# Nanobody mutations against the Brevundimonas head-tail adaptor protein

Target, the Brevundimonas head-tail adaptor protein: MTMADREARMLDAIYRVYGLQALWTPAAAGPVTTPVVRYQTQDDVAGLGQSEILMRSEVLFWRASDEQRPTDPGQGDLVEVTRPSGALFSYRVLSDPRLEPEGLEWRCVVQLLTV

Starting nanobody, numbered sequentially rather than by an antibody scheme: QVQLVESGGGPVEAGGSLRLSCAASGRTSDIYLMAWFRQAPGKEREFLSVLSWATGFSSIADSVKGRFTMSRDPAKITVYLQMNGLKPEDTAVYYCAAATKSGSYGNVDEEDYYDWGQGTQVTVSS

This is the structural model for those sequences.
């Protein structure tokens, strides 16, 4: 079993426990998709003028292998995410998604909508 | 204000099915979320399901997942709760609720919903 196979198996387990069903609606024309995502908060250091600020970002990940992955995801997309409690949270995509270095997951920064 | 009217409740035998409806009227363009709750005698109101009005995407509480589904008909401004495999413990008054664009996000707490229907009784006999 290769290192890549072990990483994929580890992600399988992670998504079984922490994966959340979502609906991804593109801002531009394109198909609506239903990926399984995982959610995290991440602390970042941001330069803002002449100072550094600790920023907490909300991040979604989804598997590159997901048959329901968004086809051309980008800023302004709407992502509706279920929670185990039954709650439904809506996010706007803030950053163009990036493929993680291992090539197994996509990642983007999102903002919770509180309309 | 949004006015909500539930219907479709009634007596049903265990193992049976019912479909509840909730028709919305009034300032319906402000609806962001629609939800179903229930309240059994002597118990607090329990969250069951929430639906995003813009997309029809829904989420179901774990306690009824696999048996209940929520859907909408945007032309009739109506949401539905399809209840299958009903059990005596499902006996309750079922409520429809709405959150407008000025409310909070799709939470499970009843305090996030400002417009409520009168409720419809579901009674499941064994």
């Amino acid at each position: 079993m290769t290192m890549a196979d072990r990483e994929a198996r580890m992600l399988d387990a992670i998504y079984r426990v922490y994966g959340l069903q979502a609906l991804w609606t593109p801002a531009a024309a394109g198909p609506v998709t239903t990926p399984v995502v995982r959610y995290q908060t991440q602390d970042d250091v941001a330069g803002l003028g002449q100072s550094e600020i600790l920023m907490r970002s909300e991040v979604l990940f989804w598997r590159a292998s997901d048959e329901q992955r968004p086809t051309d995801p980008g800023q302004g997309d709407l992502v509706e995410v279920t929670r185990p409690s039954g709650a439904l949270f809506s996010y706007r995509v803030l950053s163009d998604p990036r493929l993680e270095p291992e090539g197994l997951e996509w990642r983007c920064v999102v903002q919770l909508l509180t309309v | 204000q949004v006015q909500l009217v539930e219907s479709g409740g009634g007596p049903v035998e265990a193992g049976g099915s019912l479909r509840l409806s909730c028709a919305a009227s009034g300032r319906t363009s402000d609806i962001y979320l629609m939800a179903w709750f229930r309240q059994a005698p002597g118990k607090e109101r329990e969250f069951l399901s929430v639906l995003s009005w813009a997309t029809g995407f829904s989420s179901i509480a774990d306690s009824v997942k696999g048996r209940f589904t929520m859907s909408r008909d945007p032309a009739k401004i109506t949401v539905y709760l399809q209840m299958n495999g009903l059990k005596p413990e499902d006996t309750a008054v079922y409520y429809c609720a709405a959150a407008t664009k000025s409310g909070s996000y799709g939470n499970v707490d009843e305090e996030d919903y400002y417009d409520w229907g009168q409720g419809t009784q579901v009674t499941v006999s064994s």

All structures and binding effects described here are computed predictions, not experimental measurements.

## Trial 1: N107I

The starting nanobody is the first template, meaning the best design so far. N107I replaces a CDR3 asparagine that only grazes target A87. Predicted binding is much weaker, and no reliable pose emerges. So slight a contact does not explain the loss, but the loop may need a polar residue here.

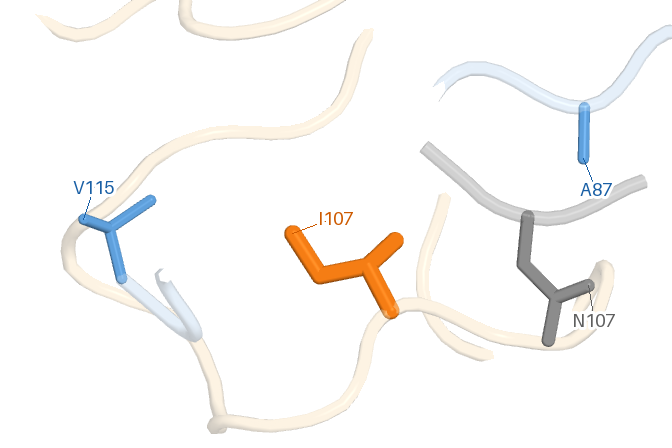
Binder mutation N107I near target A87 and V115, with the old side chain gray, the new one orange and target residues blue. The close-ups each come from a single predicted structure, whose polar contacts are dashed; the description keeps to bonds found in a majority of the models.

## Trial 2: S104L

S104L puts leucine in place of a CDR3 serine with no consistent target contact. The variant ranks far lower. The model cannot place it with confidence, and the original contacts offer no explanation.

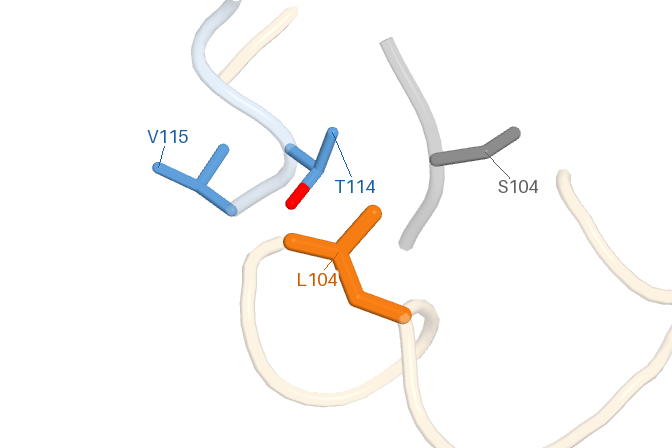
Binder mutation S104L with target T114 and V115.

## Trial 3: F57L and Y105F

In CDR2, F57 lies against target Q21, A22, L23, E80, T82 and L88, while Y105 in CDR3 rests on target F89 and L112. Together, F57L and Y105F are predicted to diminish binding sharply, leaving the pose uncertain. Leucine may cover the broad patch less well than a ring, but the missing tyrosine hydroxyl could also be responsible.

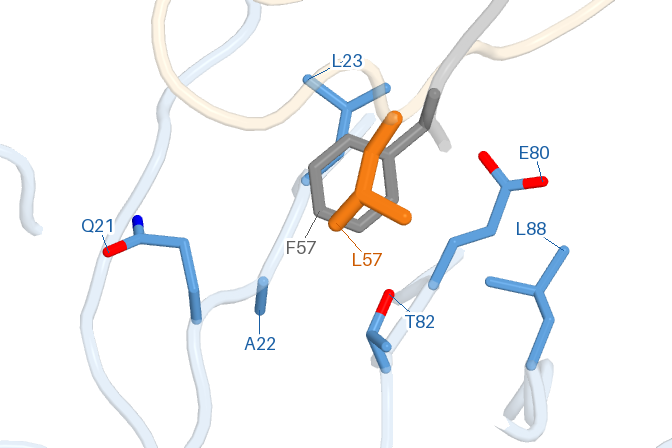
Binder mutation F57L with target Q21, A22, L23, E80, T82 and L88.

## Trial 4: S102Y and S104L

These mutations enlarge two CDR3 serines: S102, which brushes target V115, and S104, which has no stable contact. Predicted binding is much stronger, and the double mutant becomes the template.

Y102 packs against target S90, L113 and T114, and L104 against T114. Binder V50 gains contact with target L88, while binder Y105 loses its packing on F89 and L112. The larger side chains probably improve coverage of the target's C-terminal segment. Since S104L alone was unfavorable, tyrosine or its combination with leucine is the likely source of the gain.

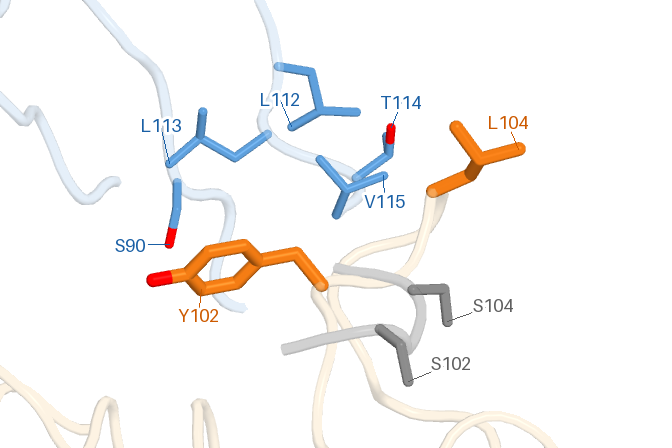
Binder mutations S102Y and S104L with target S90 and L112 through V115.

## Trial 5: Y32R

Y32 in CDR1 hydrogen-bonded to target S90 at the start, but in the template it only skims V115. Y32R is predicted to be beneficial and is carried forward. The arginine makes no consistent target contact, and binder K101 loses its packing on V115, so the contacts do not account for the gain.

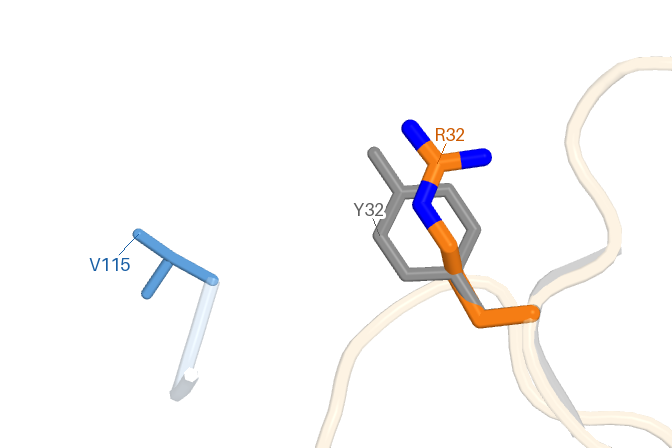
Binder mutation Y32R near target V115.

## Trial 6: Y102S and Y105F

Y102S removes the ring lying on target S90, L113 and T114, and Y105F removes the hydroxyl from a residue that lightly touches target A87 and F89. The pair ranks far below the template and yields no dependable pose. Lost packing at 102 is a plausible cause, although this trial cannot separate the two mutations.

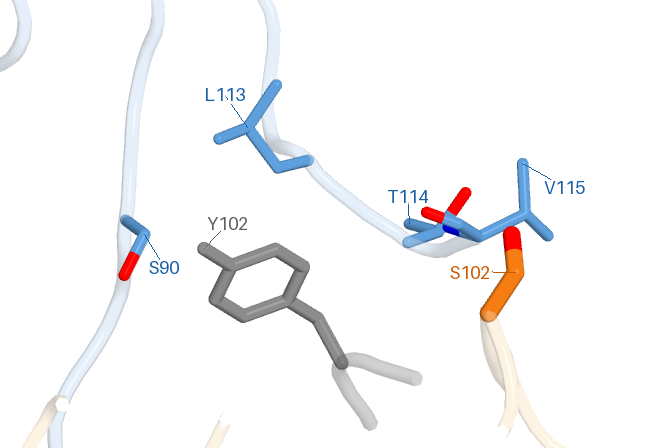
Binder mutation Y102S with target S90, L113, T114 and V115.

## Trial 7: S52R and F57Y

In CDR2, S52 hydrogen-bonds to target E80, and F57 covers target A22, L23, E80 and T82. Combining S52R with F57Y is predicted to be strongly deleterious, and the binder's placement is uncertain. Arginine could in principle pair with glutamate, but it may be too long for this site. The added hydroxyl at 57 may also fit poorly.

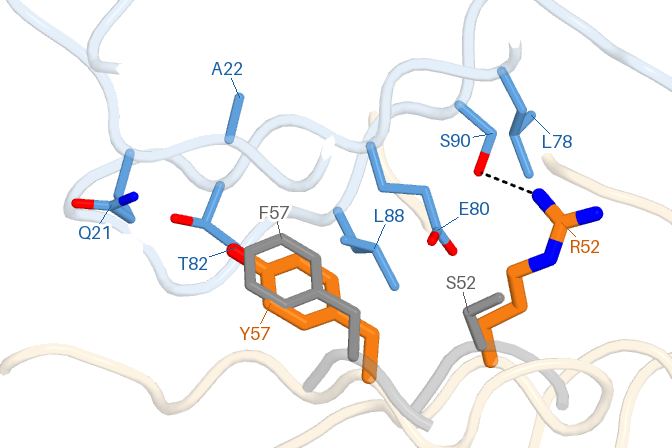
Binder mutations S52R and F57Y with target residues including A22, E80, T82 and L88.

## Trial 8: Y102S

Y102S is now made alone, taking the ring away from target S90, L113 and T114. Predicted binding is far weaker.

Serine makes only glancing contact with L113, T114 and V115, and the backbone hydrogen bond between binder G106 and target L88 disappears. New packing of binder F57 on L88 and binder N107 on A87 does not compensate. This isolates Y102 as a major contributor and suggests that it also steadies the rest of CDR3.

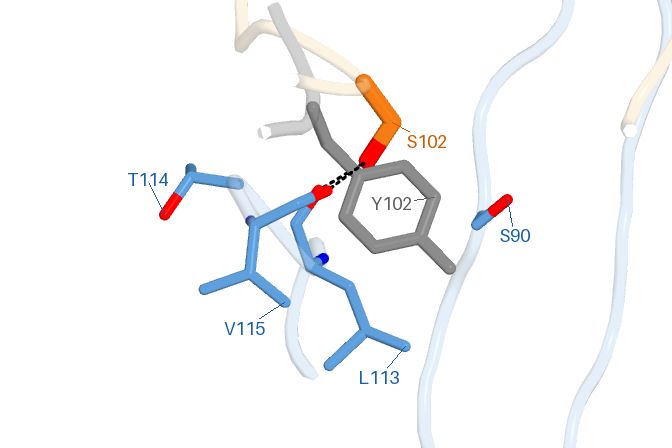
Binder mutation Y102S beside target S90, L113, T114 and V115.

## Trial 9: Y105F

Y105 has only marginal contact with target A87 and F89, and Y105F deletes just its hydroxyl. The variant ranks much lower, with no trustworthy pose. The contacts do not reveal why, though the hydroxyl may support the loop's shape. This mutation could by itself account for the losses in trials 3 and 6, so the effect of F57L remains unknown.

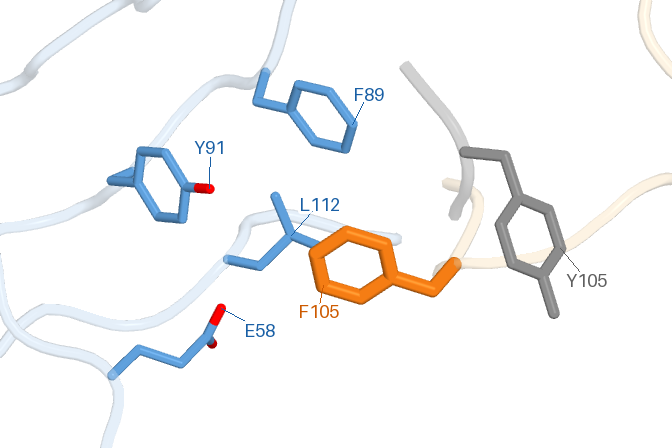
Binder mutation Y105F with target E58, F89, Y91 and L112.

## Trial 10: S59N

S59 in CDR2 packs against target T82, G86 and L88 and hydrogen-bonds to the backbone of G86 and A87. S59N is predicted to boost binding, and the variant becomes the template.

Asparagine keeps both hydrogen bonds and adds one to the backbone of target R83. It gives up packing on L88, which binder F57 now contacts. The longer amide side chain appears well suited to the exposed backbone around this target turn.

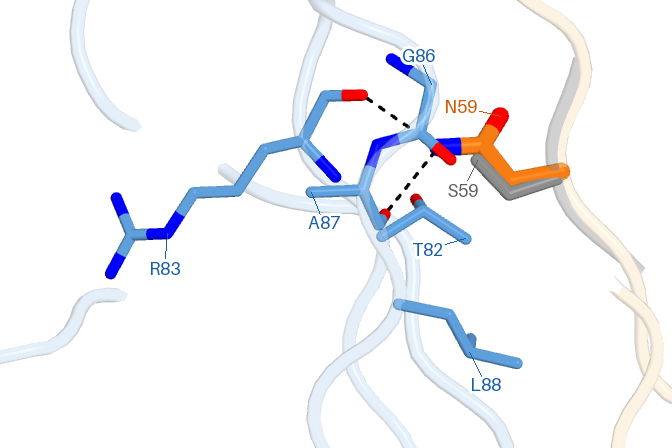
Binder mutation S59N with target T82, R83, G86, A87 and L88.

## Trial 11: S52V and T55H

Binder S52 and T55 both hydrogen-bond to target E80, and T55 also packs against E80 and L23. With S52V and T55H, predicted binding is much weaker and the pose is unresolved. Valine has no hydroxyl to offer the glutamate, and histidine is bulkier than threonine, so either could disrupt this polar cluster.

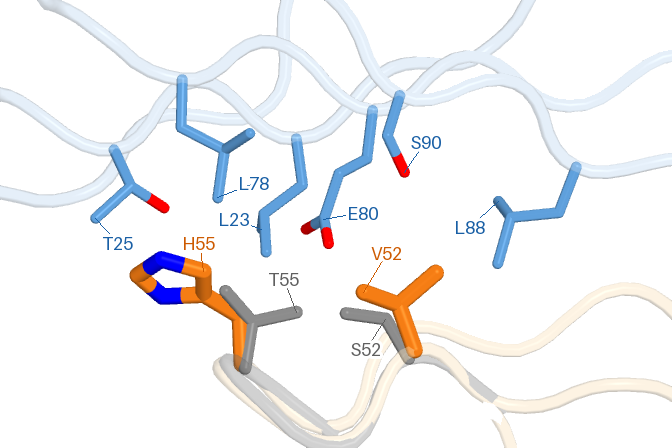
Binder mutations S52V and T55H with target residues including L23 and E80.

## Trial 12: Y102N

In the current template, Y102 packs against target S90, L113, T114 and V115 and shares a backbone hydrogen bond with T114. Y102N is predicted to be highly deleterious, and no convincing pose is found. Like serine, asparagine is probably too small and polar to replace the ring.

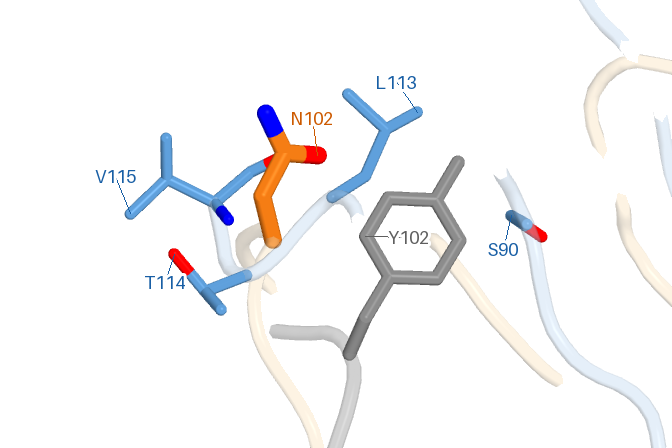
Binder mutation Y102N with target S90, L113, T114 and V115.

## Trial 13: Y102M and G106V

Y102M substitutes a flexible chain for the ring on target S90 and L113 through V115. G106V adds a side chain where the binder backbone hydrogen-bonds to that of target L88. This variant ranks far lower and cannot be placed reliably. Methionine may pack less well, or valine may obstruct the close backbone approach that glycine allows.

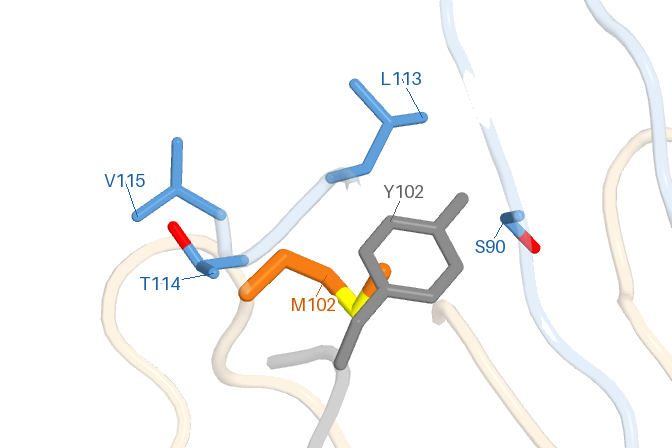
Binder mutation Y102M with target S90, L113, T114 and V115.

## Trial 14: S52N and N59S

S52N alters a hydrogen-bond partner of target E80, and N59S reverts the residue bonded to the backbone of target R83, G86 and A87. The combination is predicted to diminish binding greatly.

N52 still bonds to E80 and also packs against it. S59 regains contact with L88 but loses the R83 bond, and binder L104 gains packing on target T114. The lost bond probably contributes. The drop is larger than the gain in trial 10, hinting at a cost from N52 too, although its contacts show none.

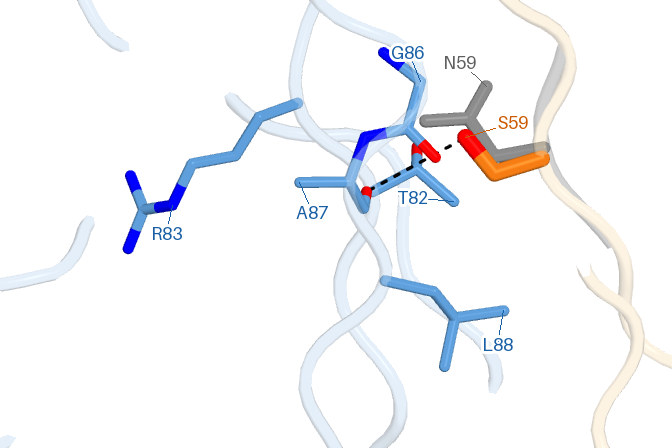
Binder mutation N59S with target T82, R83, G86, A87 and L88.

## Trial 15: Y102L

Y102L places an aliphatic side chain where tyrosine spans target S90 and L113 through V115. Predicted binding is far weaker. Leucine keeps L113 and V115 but loses S90 and T114, and the backbone hydrogen bond shifts from T114 to V115. Hydrophobicity alone seems insufficient without tyrosine's reach and flat shape.

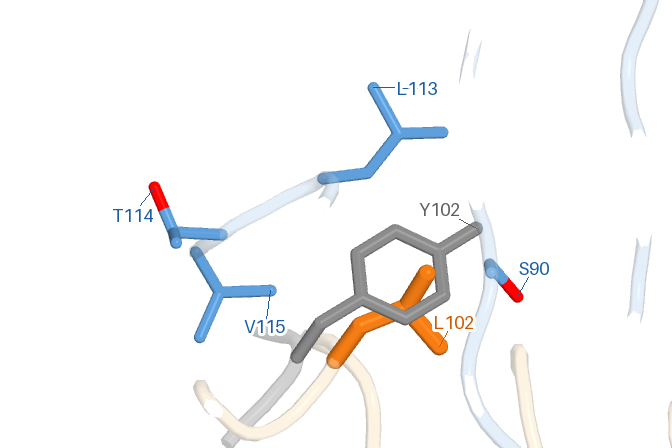
Binder mutation Y102L with target S90, L113, T114 and V115.

## Trial 16: N107L

Binder N107 hydrogen-bonds to the backbone of target L88 in this template. N107L ranks much lower and gives no well-defined pose. Leucine lacks an amide for such bonding. Isoleucine was also unfavorable when N107 had little target contact, so the asparagine may help shape the loop as well.

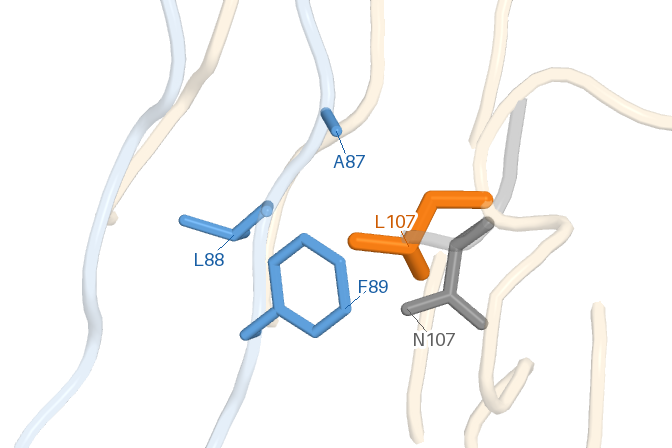
Binder mutation N107L with target A87, L88 and F89.

## Final design and target preferences

The best design comes from trial 10 and carries Y32R, S59N, S102Y and S104L. It ranks far above the start, and its interface is predicted with confidence.

Final sequence: QVQLVESGGGPVEAGGSLRLSCAASGRTSDIRLMAWFRQAPGKEREFLSVLSWATGFSNIADSVKGRFTMSRDPAKITVYLQMNGLKPEDTAVYYCAAATKYGLYGNVDEEDYYDWGQGTQVTVSS

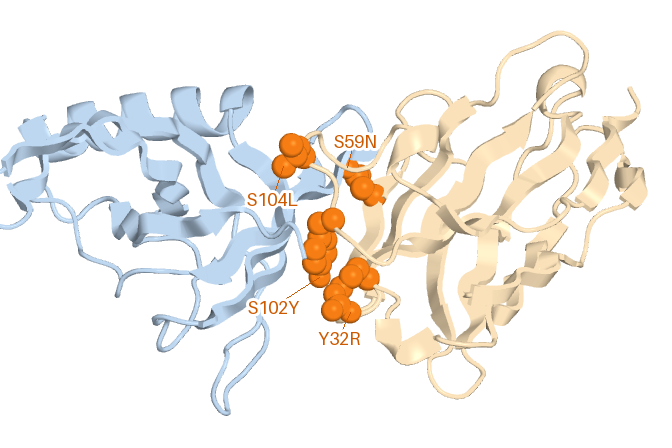
The final complex, with the target pale blue, the binder pale orange and side chains that differ from the start as orange spheres.

In CDR3, the predictions favor tyrosine at 102 to span target S90 and L113 through V115. Binder G106 and N107 hydrogen-bond to the backbone of target L88, and V108 rests on A87. The hydroxyl of binder Y105 matters despite little direct contact. R32 in CDR1 is favored for unclear reasons, and L104 appears in an improved design only alongside Y102.

In CDR2, the predictions favor asparagine at 59 to engage the backbone of target R83, G86 and A87. The best design also keeps the small hydroxyl residues S52 and T55 at target E80, and F57 across A22, L23, E80, T82 and L88, although none of these three was mutated alone. Binder V50 and framework F47 add packing on target L88 and G86, respectively.

The predictions disfavor serine, asparagine or leucine at binder position 102, phenylalanine at 105, and leucine or isoleucine at 107. Paired mutations also suggest caution with bulkier residues at 52, 55 and 106.